A binder for this site on an archaeal DUF2073 domain-containing protein had to cover a small hydrophobic patch while accommodating the charges around it. Valine, proline, leucine and alanine side chains formed the patch, with two lysines on one side and several acidic residues elsewhere on the rim. Burying such a surface is favorable only if the neighboring polar groups find partners or stay in water.

The target sequence was: MVDRLGTQADVLMTESVLGRILETIDSMLIEVPLAGVLLSGDRLVDDHGEYSIINGMTEVEGIGLCVGSSEGGTEPTDADLALFKKKVGKGILMKVDVYAHQFSVFKVNEEVEDATILFVE

The starting design, a 91-residue helical minibinder, was: SRRILEEIQREIGNPIAQALLELLKDFDTPAEMFEFMRIIIENTPHMPLEHMDAFEMVMDAIAERFELSEEDREAREEAMEALREARERAQ

All structures and binding outcomes described here were computational estimates, and none was tested by experiment.

In the starting model, binder residues L23, F36, I40, M47 and F55 covered a patch made of target V32, P33, L34, A79, A82 and L83. The binder's D26, D28 and E32 formed salt bridges with target K86 and K87, and its H46 hydrogen-bonded to target E71. Each variant was made from the best design so far, called the parent, and compared with it. Below, residues belong to the binder unless assigned to the target.

D26Q/E32R was far less likely to bind than the starting design, by the model. D26 in helix 2 had paired with target K87, and E32 in helix 3 with target K86. The variant could not be placed reliably, but removing two acids and adding a positive charge beside the lysines plausibly turned attraction into repulsion.

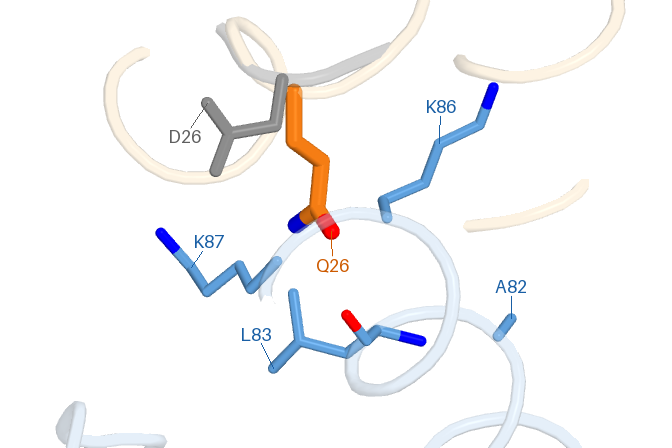
D26Q is overlaid on the parent's pose near target K86 and K87, with the old side chain gray, the new one orange and target residues blue. Dashes in these pictures mark polar contacts in a single prediction; the text counts only contacts that most of the models share.

L23W/H46R was expected to hurt greatly. L23 in helix 2 had rested against target V32 and L83, while H46, in the loop after helix 3, held target E71. No dependable complex emerged, so crowding by tryptophan and disruption of the loop's hydrogen bonds both remained possible causes.

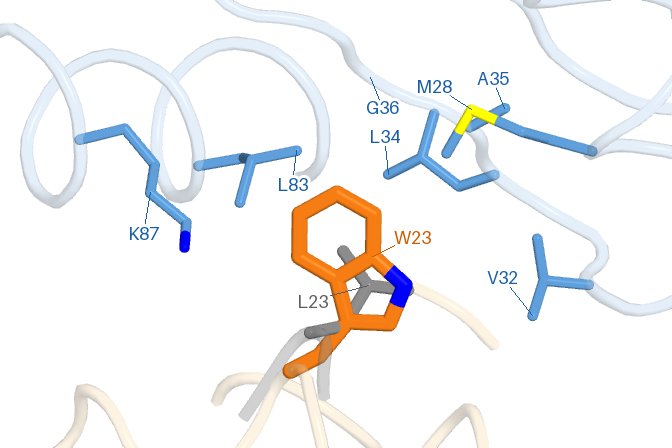
L23W is shown among target V32, L34, L83 and K87.

With N43E/L49E, the model made binding far more likely, and this variant became the parent. N43 in helix 3 had only grazed the target, whereas E43 hydrogen-bonded to target T77 and to the backbone of target D78 and A79. These residues lie at the start of a helix, where free backbone NH groups suit a carboxylate, which may have outweighed the nearby charge of target D78. Position 49 in helix 4 made no lasting contact either way, so E43 was the likelier contributor, although it was not tested alone.

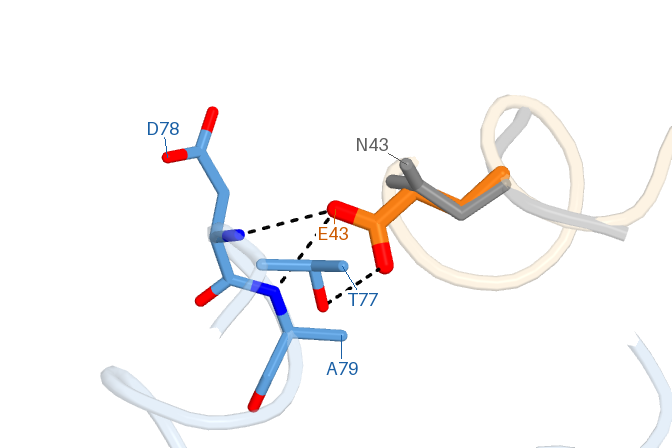
N43E is shown beside target T77, D78 and A79.

P15Q/E43D left the design much less likely to bind, by the model. Position 15 in helix 2 brushed target E31 both before and after. D43, however, lost the hydrogen bonds that glutamate had made, and H51 lost one to the backbone of target E31. Aspartate carries the same charge on a chain one methylene shorter, which suggested that reach mattered at position 43.

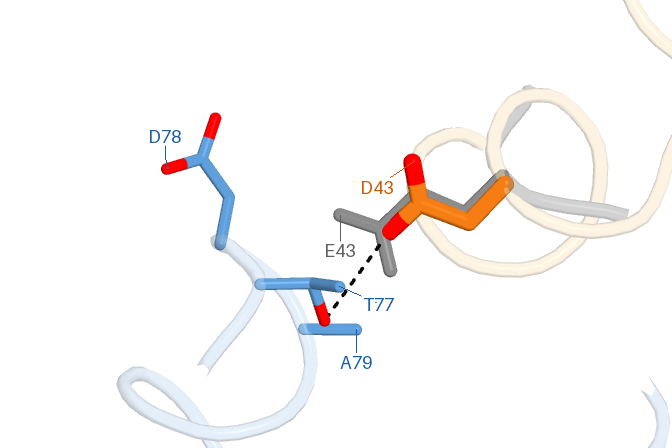
E43D is shown with target T77, D78 and A79.

I16A/I39D was expected to help, and both replacements were carried into the new parent. In helix 2, the packing of I16 against target E31 gave way to a hydrogen bond from the backbone of A16, perhaps because the smaller residue allowed a closer approach. In helix 3, D39 kept the contact with target A79 but brought a like charge near target D78, hardly an obvious benefit. F27 took over contact with target A82 from F36, while H46 and H51 gained packing on target E71 and E31, respectively. Neither replacement could be credited separately.

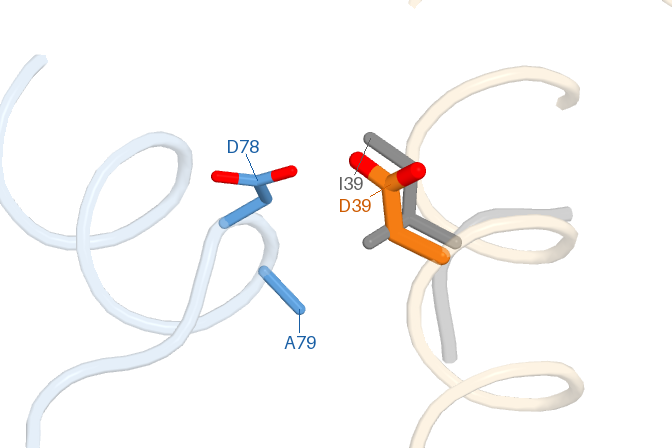
I39D is shown next to target D78 and A79.

I40L/T44S made little difference to predicted binding and was not kept. L40 in helix 3 preserved the contacts with target P33 and L34 and added target A79, whereas S44 in the following loop largely withdrew from target P33 and E71. Small gains and losses in packing may have cancelled.

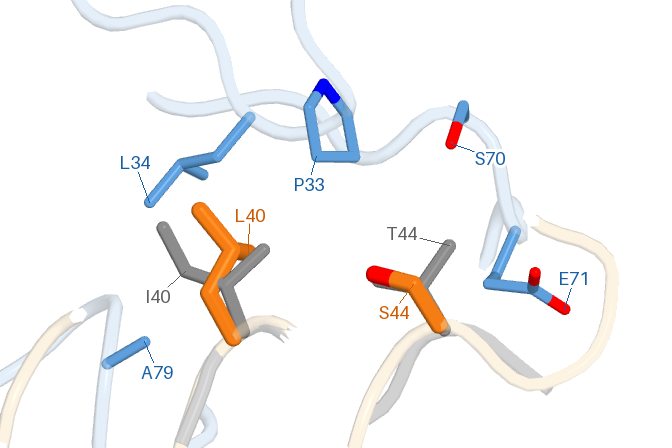
I40L and T44S are shown with target P33, L34, E71 and A79.

The model judged F27I/T44R far less likely to bind. F27, in the loop after helix 2, had lain across target A82, L83 and K86, and T44 had sat against target P33 and E71. The variant's placement was uncertain, leaving loss of the aromatic surface and the bulk of arginine as candidate explanations.

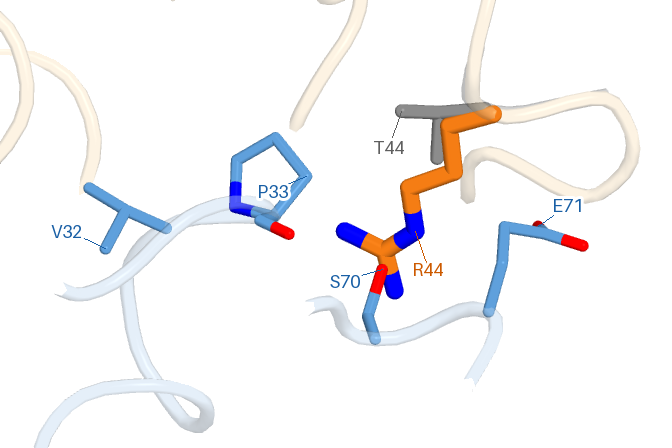
T44R is superimposed on the parent's pose near target V32, P33, S70 and E71.

L20V/D28E was about as likely to bind as the parent, by the model, and the parent stayed. Position 20 in helix 2 remained at the fringe of target V32, and the loop residue E28 kept the salt bridge to target K86. A flexible lysine could presumably meet an acid of either length.

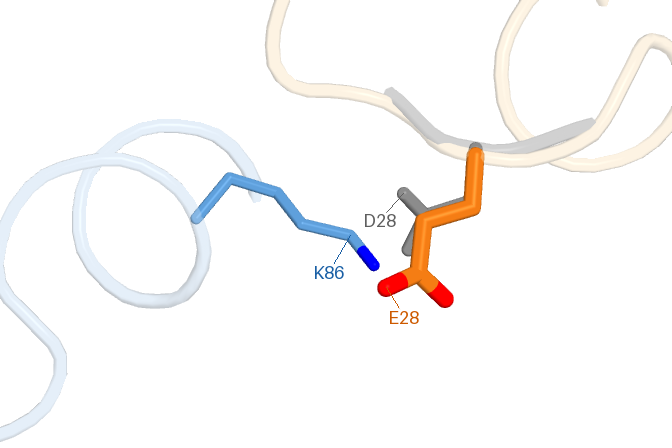
D28E is shown with target K86.

A19V/P45S was expected to hurt. V19 in helix 2 packed more fully against target E31 and V32, and S45 replaced proline's packing on target E71 with hydrogen bonds. However, H46 lost a hydrogen bond to that glutamate, T44 left target P33, and L23 moved from target V32 to L83. The new contacts seemed to come at the expense of existing ones, possibly because proline had shaped the loop.

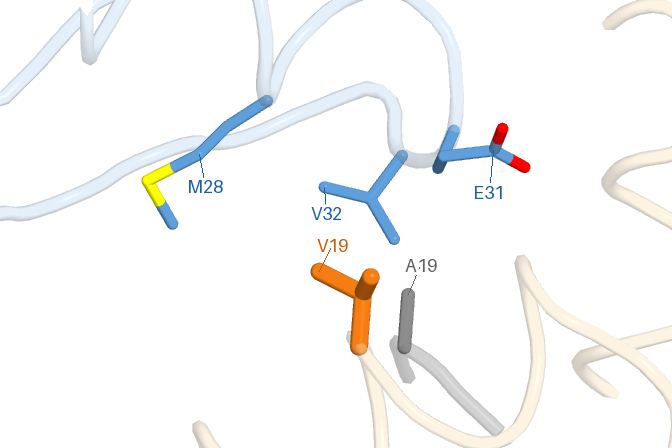
A19V is shown near target M28, E31 and V32.

For F27L/F36W, the modelled likelihood of binding fell sharply. Both phenylalanines had touched target L83, with F36 in helix 3 also covering target L34 and A79. Shrinking one and enlarging the other may have spoiled the fit, though there was no trustworthy structure to confirm this.

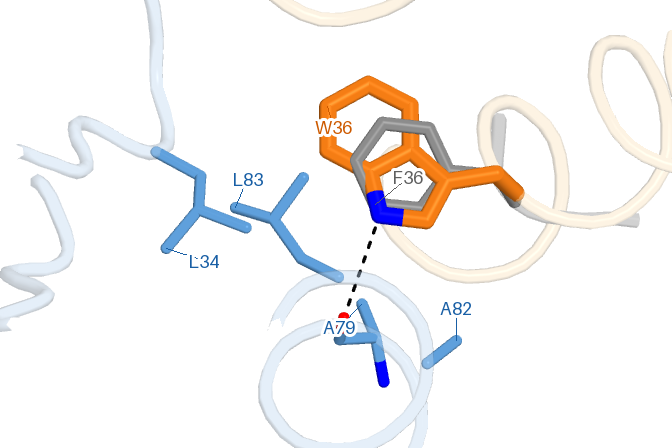
F36W is shown among target L34, A79, A82 and L83.

D39E/I40L was expected neither to help nor to hurt, and was set aside. E39 shifted its packing from target A79 to D78 and stayed close to that residue's negative charge. L40 again covered target P33 and L34, suggesting that either aliphatic isomer served there.

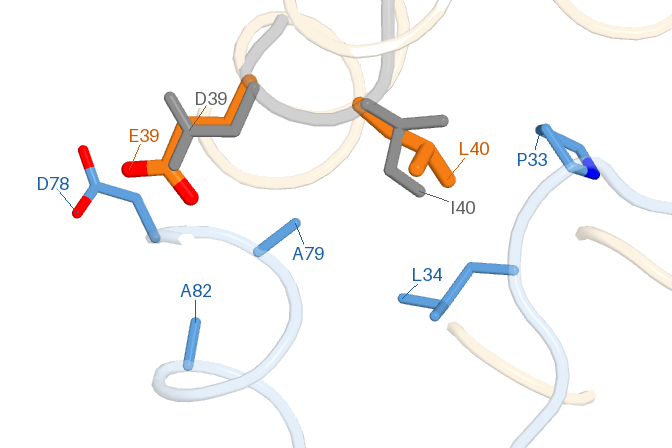
D39E and I40L are shown with target P33, L34, D78 and A79.

L20A/L23R made binding much less likely in the model. A20 lost its marginal contact with target V32, and R23 left that valine for target L83, bringing its positive charge close to target K87. H51 also lost its hydrogen bond to the backbone of target I30 and its packing on target E31. Repulsion and poorer hydrophobic cover were both plausible causes.

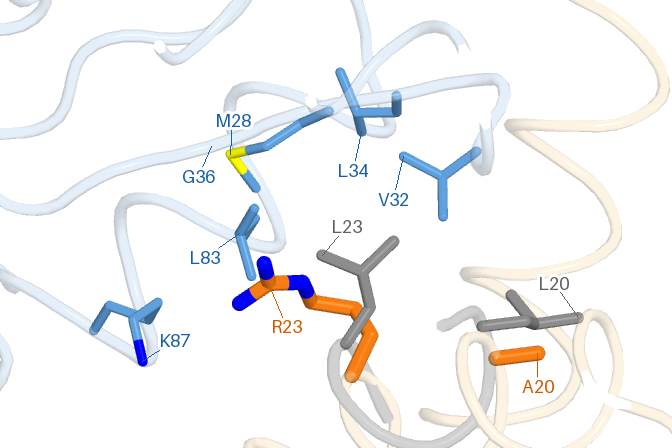
L20A and L23R are shown near target V32, L34, L83 and K87.

E32Q/E43R was expected to hurt severely, and no reliable arrangement was found for it. Glutamine lacked the charge with which E32 had paired with target K86. Arginine, a hydrogen-bond donor, was probably unable to replace E43 as an acceptor at the backbone of target D78 and A79.

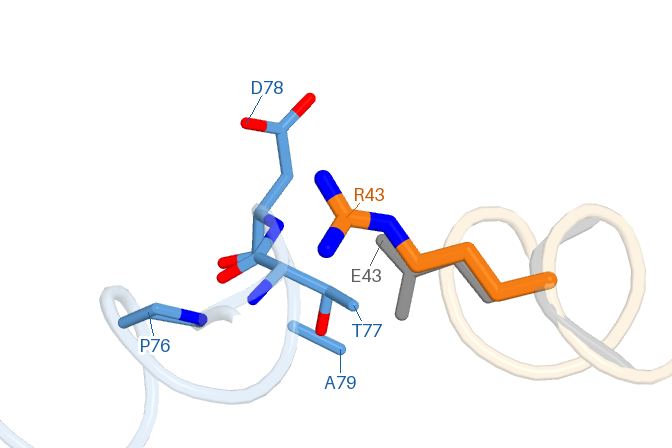
E43R is laid onto the parent's pose beside target P76, T77, D78 and A79.

By the model, F27Q/E43R was also far less likely to bind, and its geometry remained unresolved. E32 was intact here, but the ring covering target A82, L83 and K86 was removed along with the carboxylate at position 43. The damage could therefore not be assigned to either replacement alone.

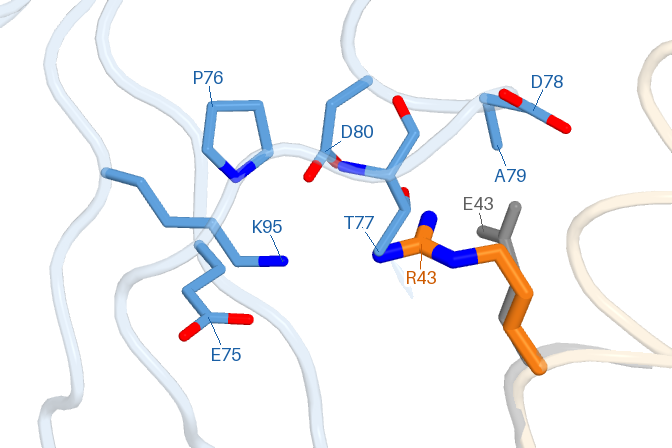
E43R is overlaid on the parent's pose among target T77, D78, A79 and D80.

L23I/E32D left the predicted likelihood of binding essentially unchanged and was not adopted. I23 still touched target V32, and D32 still formed the salt bridge to target K86. Shortening an acid thus appeared tolerable opposite a mobile lysine, in contrast to position 43, which faced a comparatively rigid backbone.

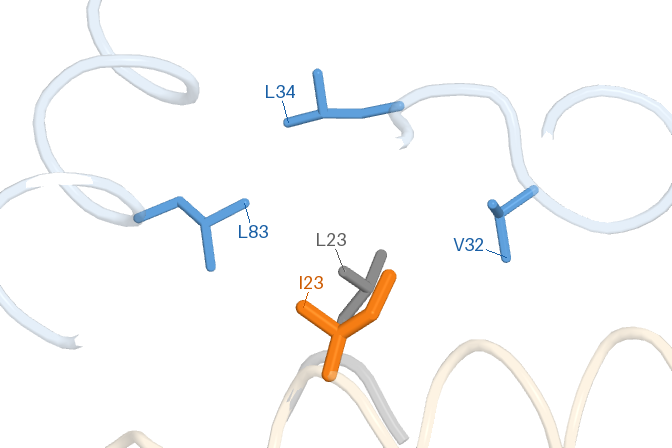
L23I is shown with target V32, L34 and L83.

E32R/E43R was expected to hurt a great deal. It reversed the charges that had faced target K86 and the helix start at target D78 and A79. Both sites probably disfavored a cation, but the model offered no credible complex in which to examine them.

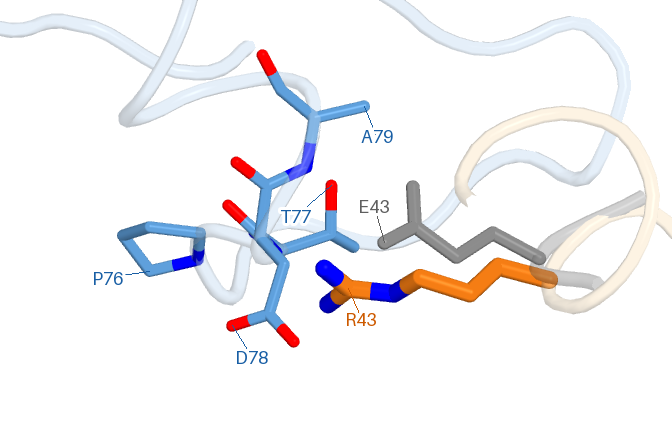
E43R is superimposed on the parent's pose near target P76, T77, D78 and A79.

F36L/F55Y was less likely to bind, according to the model. L36 kept target A79 but lost target L34 and L83, and Y55 in helix 4 only skimmed target P33, which phenylalanine had covered. H51 also lost its hydrogen bond to the backbone of target I30. Thinner packing at two parts of the patch offered a reasonable explanation.

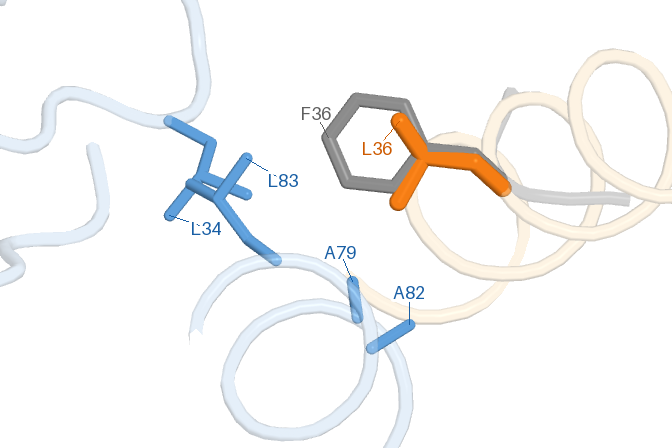
F36L is shown against target L34, A79, A82 and L83.

F36I/H46N had no clear effect on predicted binding, so the parent was retained. I36 held target A79 and L83 but released target L34, which L23 picked up as it moved off target V32. N46 reproduced histidine's hydrogen bonds and packing with target E71. Neither position seemed to require a ring, provided that these interactions survived.

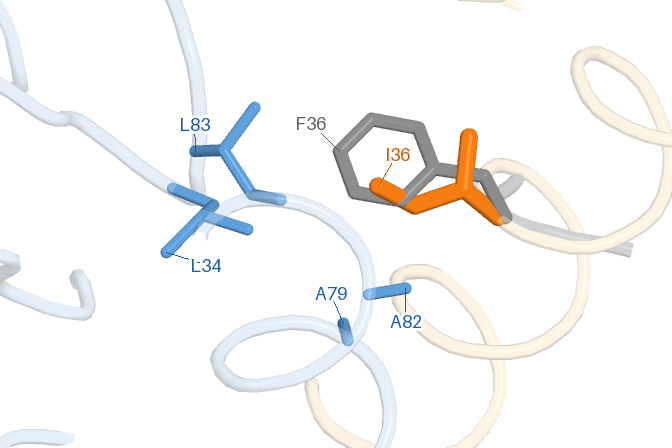
F36I is shown beside target L34, A79, A82 and L83.

The best design overall carried I16A/I39D/N43E/L49E. Its interface was predicted with confidence, and by the model it was far more likely to bind than the starting design.

Its sequence was: SRRILEEIQREIGNPAAQALLELLKDFDTPAEMFEFMRDIIEETPHMPEEHMDAFEMVMDAIAERFELSEEDREAREEAMEALREARERAQ

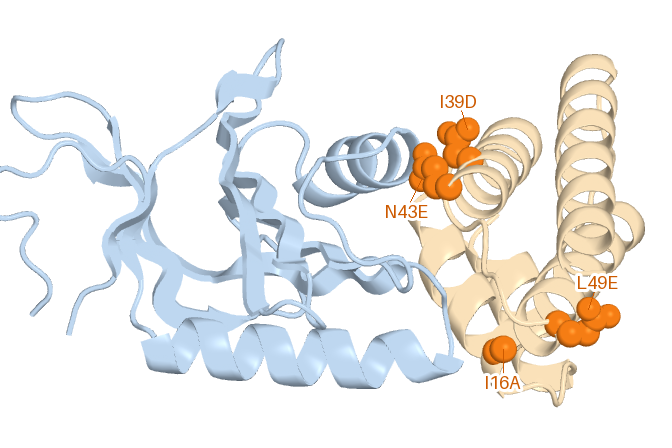
The whole final complex is shown with the target pale blue, the binder pale orange and the side chains that differ from the start as orange spheres.

Taken together, the predictions favored a hydrophobic center bordered by well-placed polar groups, although the pairing of replacements made each assignment an inference. The center, spanning target V32 to L34 and target A79, A82 and L83, was served by leucine or isoleucine at binder positions 23 and 40, phenylalanine or isoleucine at 36, and phenylalanine at 27 and 55. On the rim, the model favored glutamate at 43 to reach target T77 and the backbone of target D78 and A79. It also favored acids at 26, 28 and 32 opposite the target lysines, with either length accepted at 28 and 32. Histidine or asparagine at 46, beside P45, satisfied target E71, and A16 with D39 was favored as a pair.

The changes to avoid were those found in the poorer variants: positive charge near the target lysines or the helix start, a shortened acid at 43, tryptophan at 23 or 36, arginine at 44 or 46, and loss of the ring at 27. Added contacts were no guarantee of a better prediction when they displaced those already present.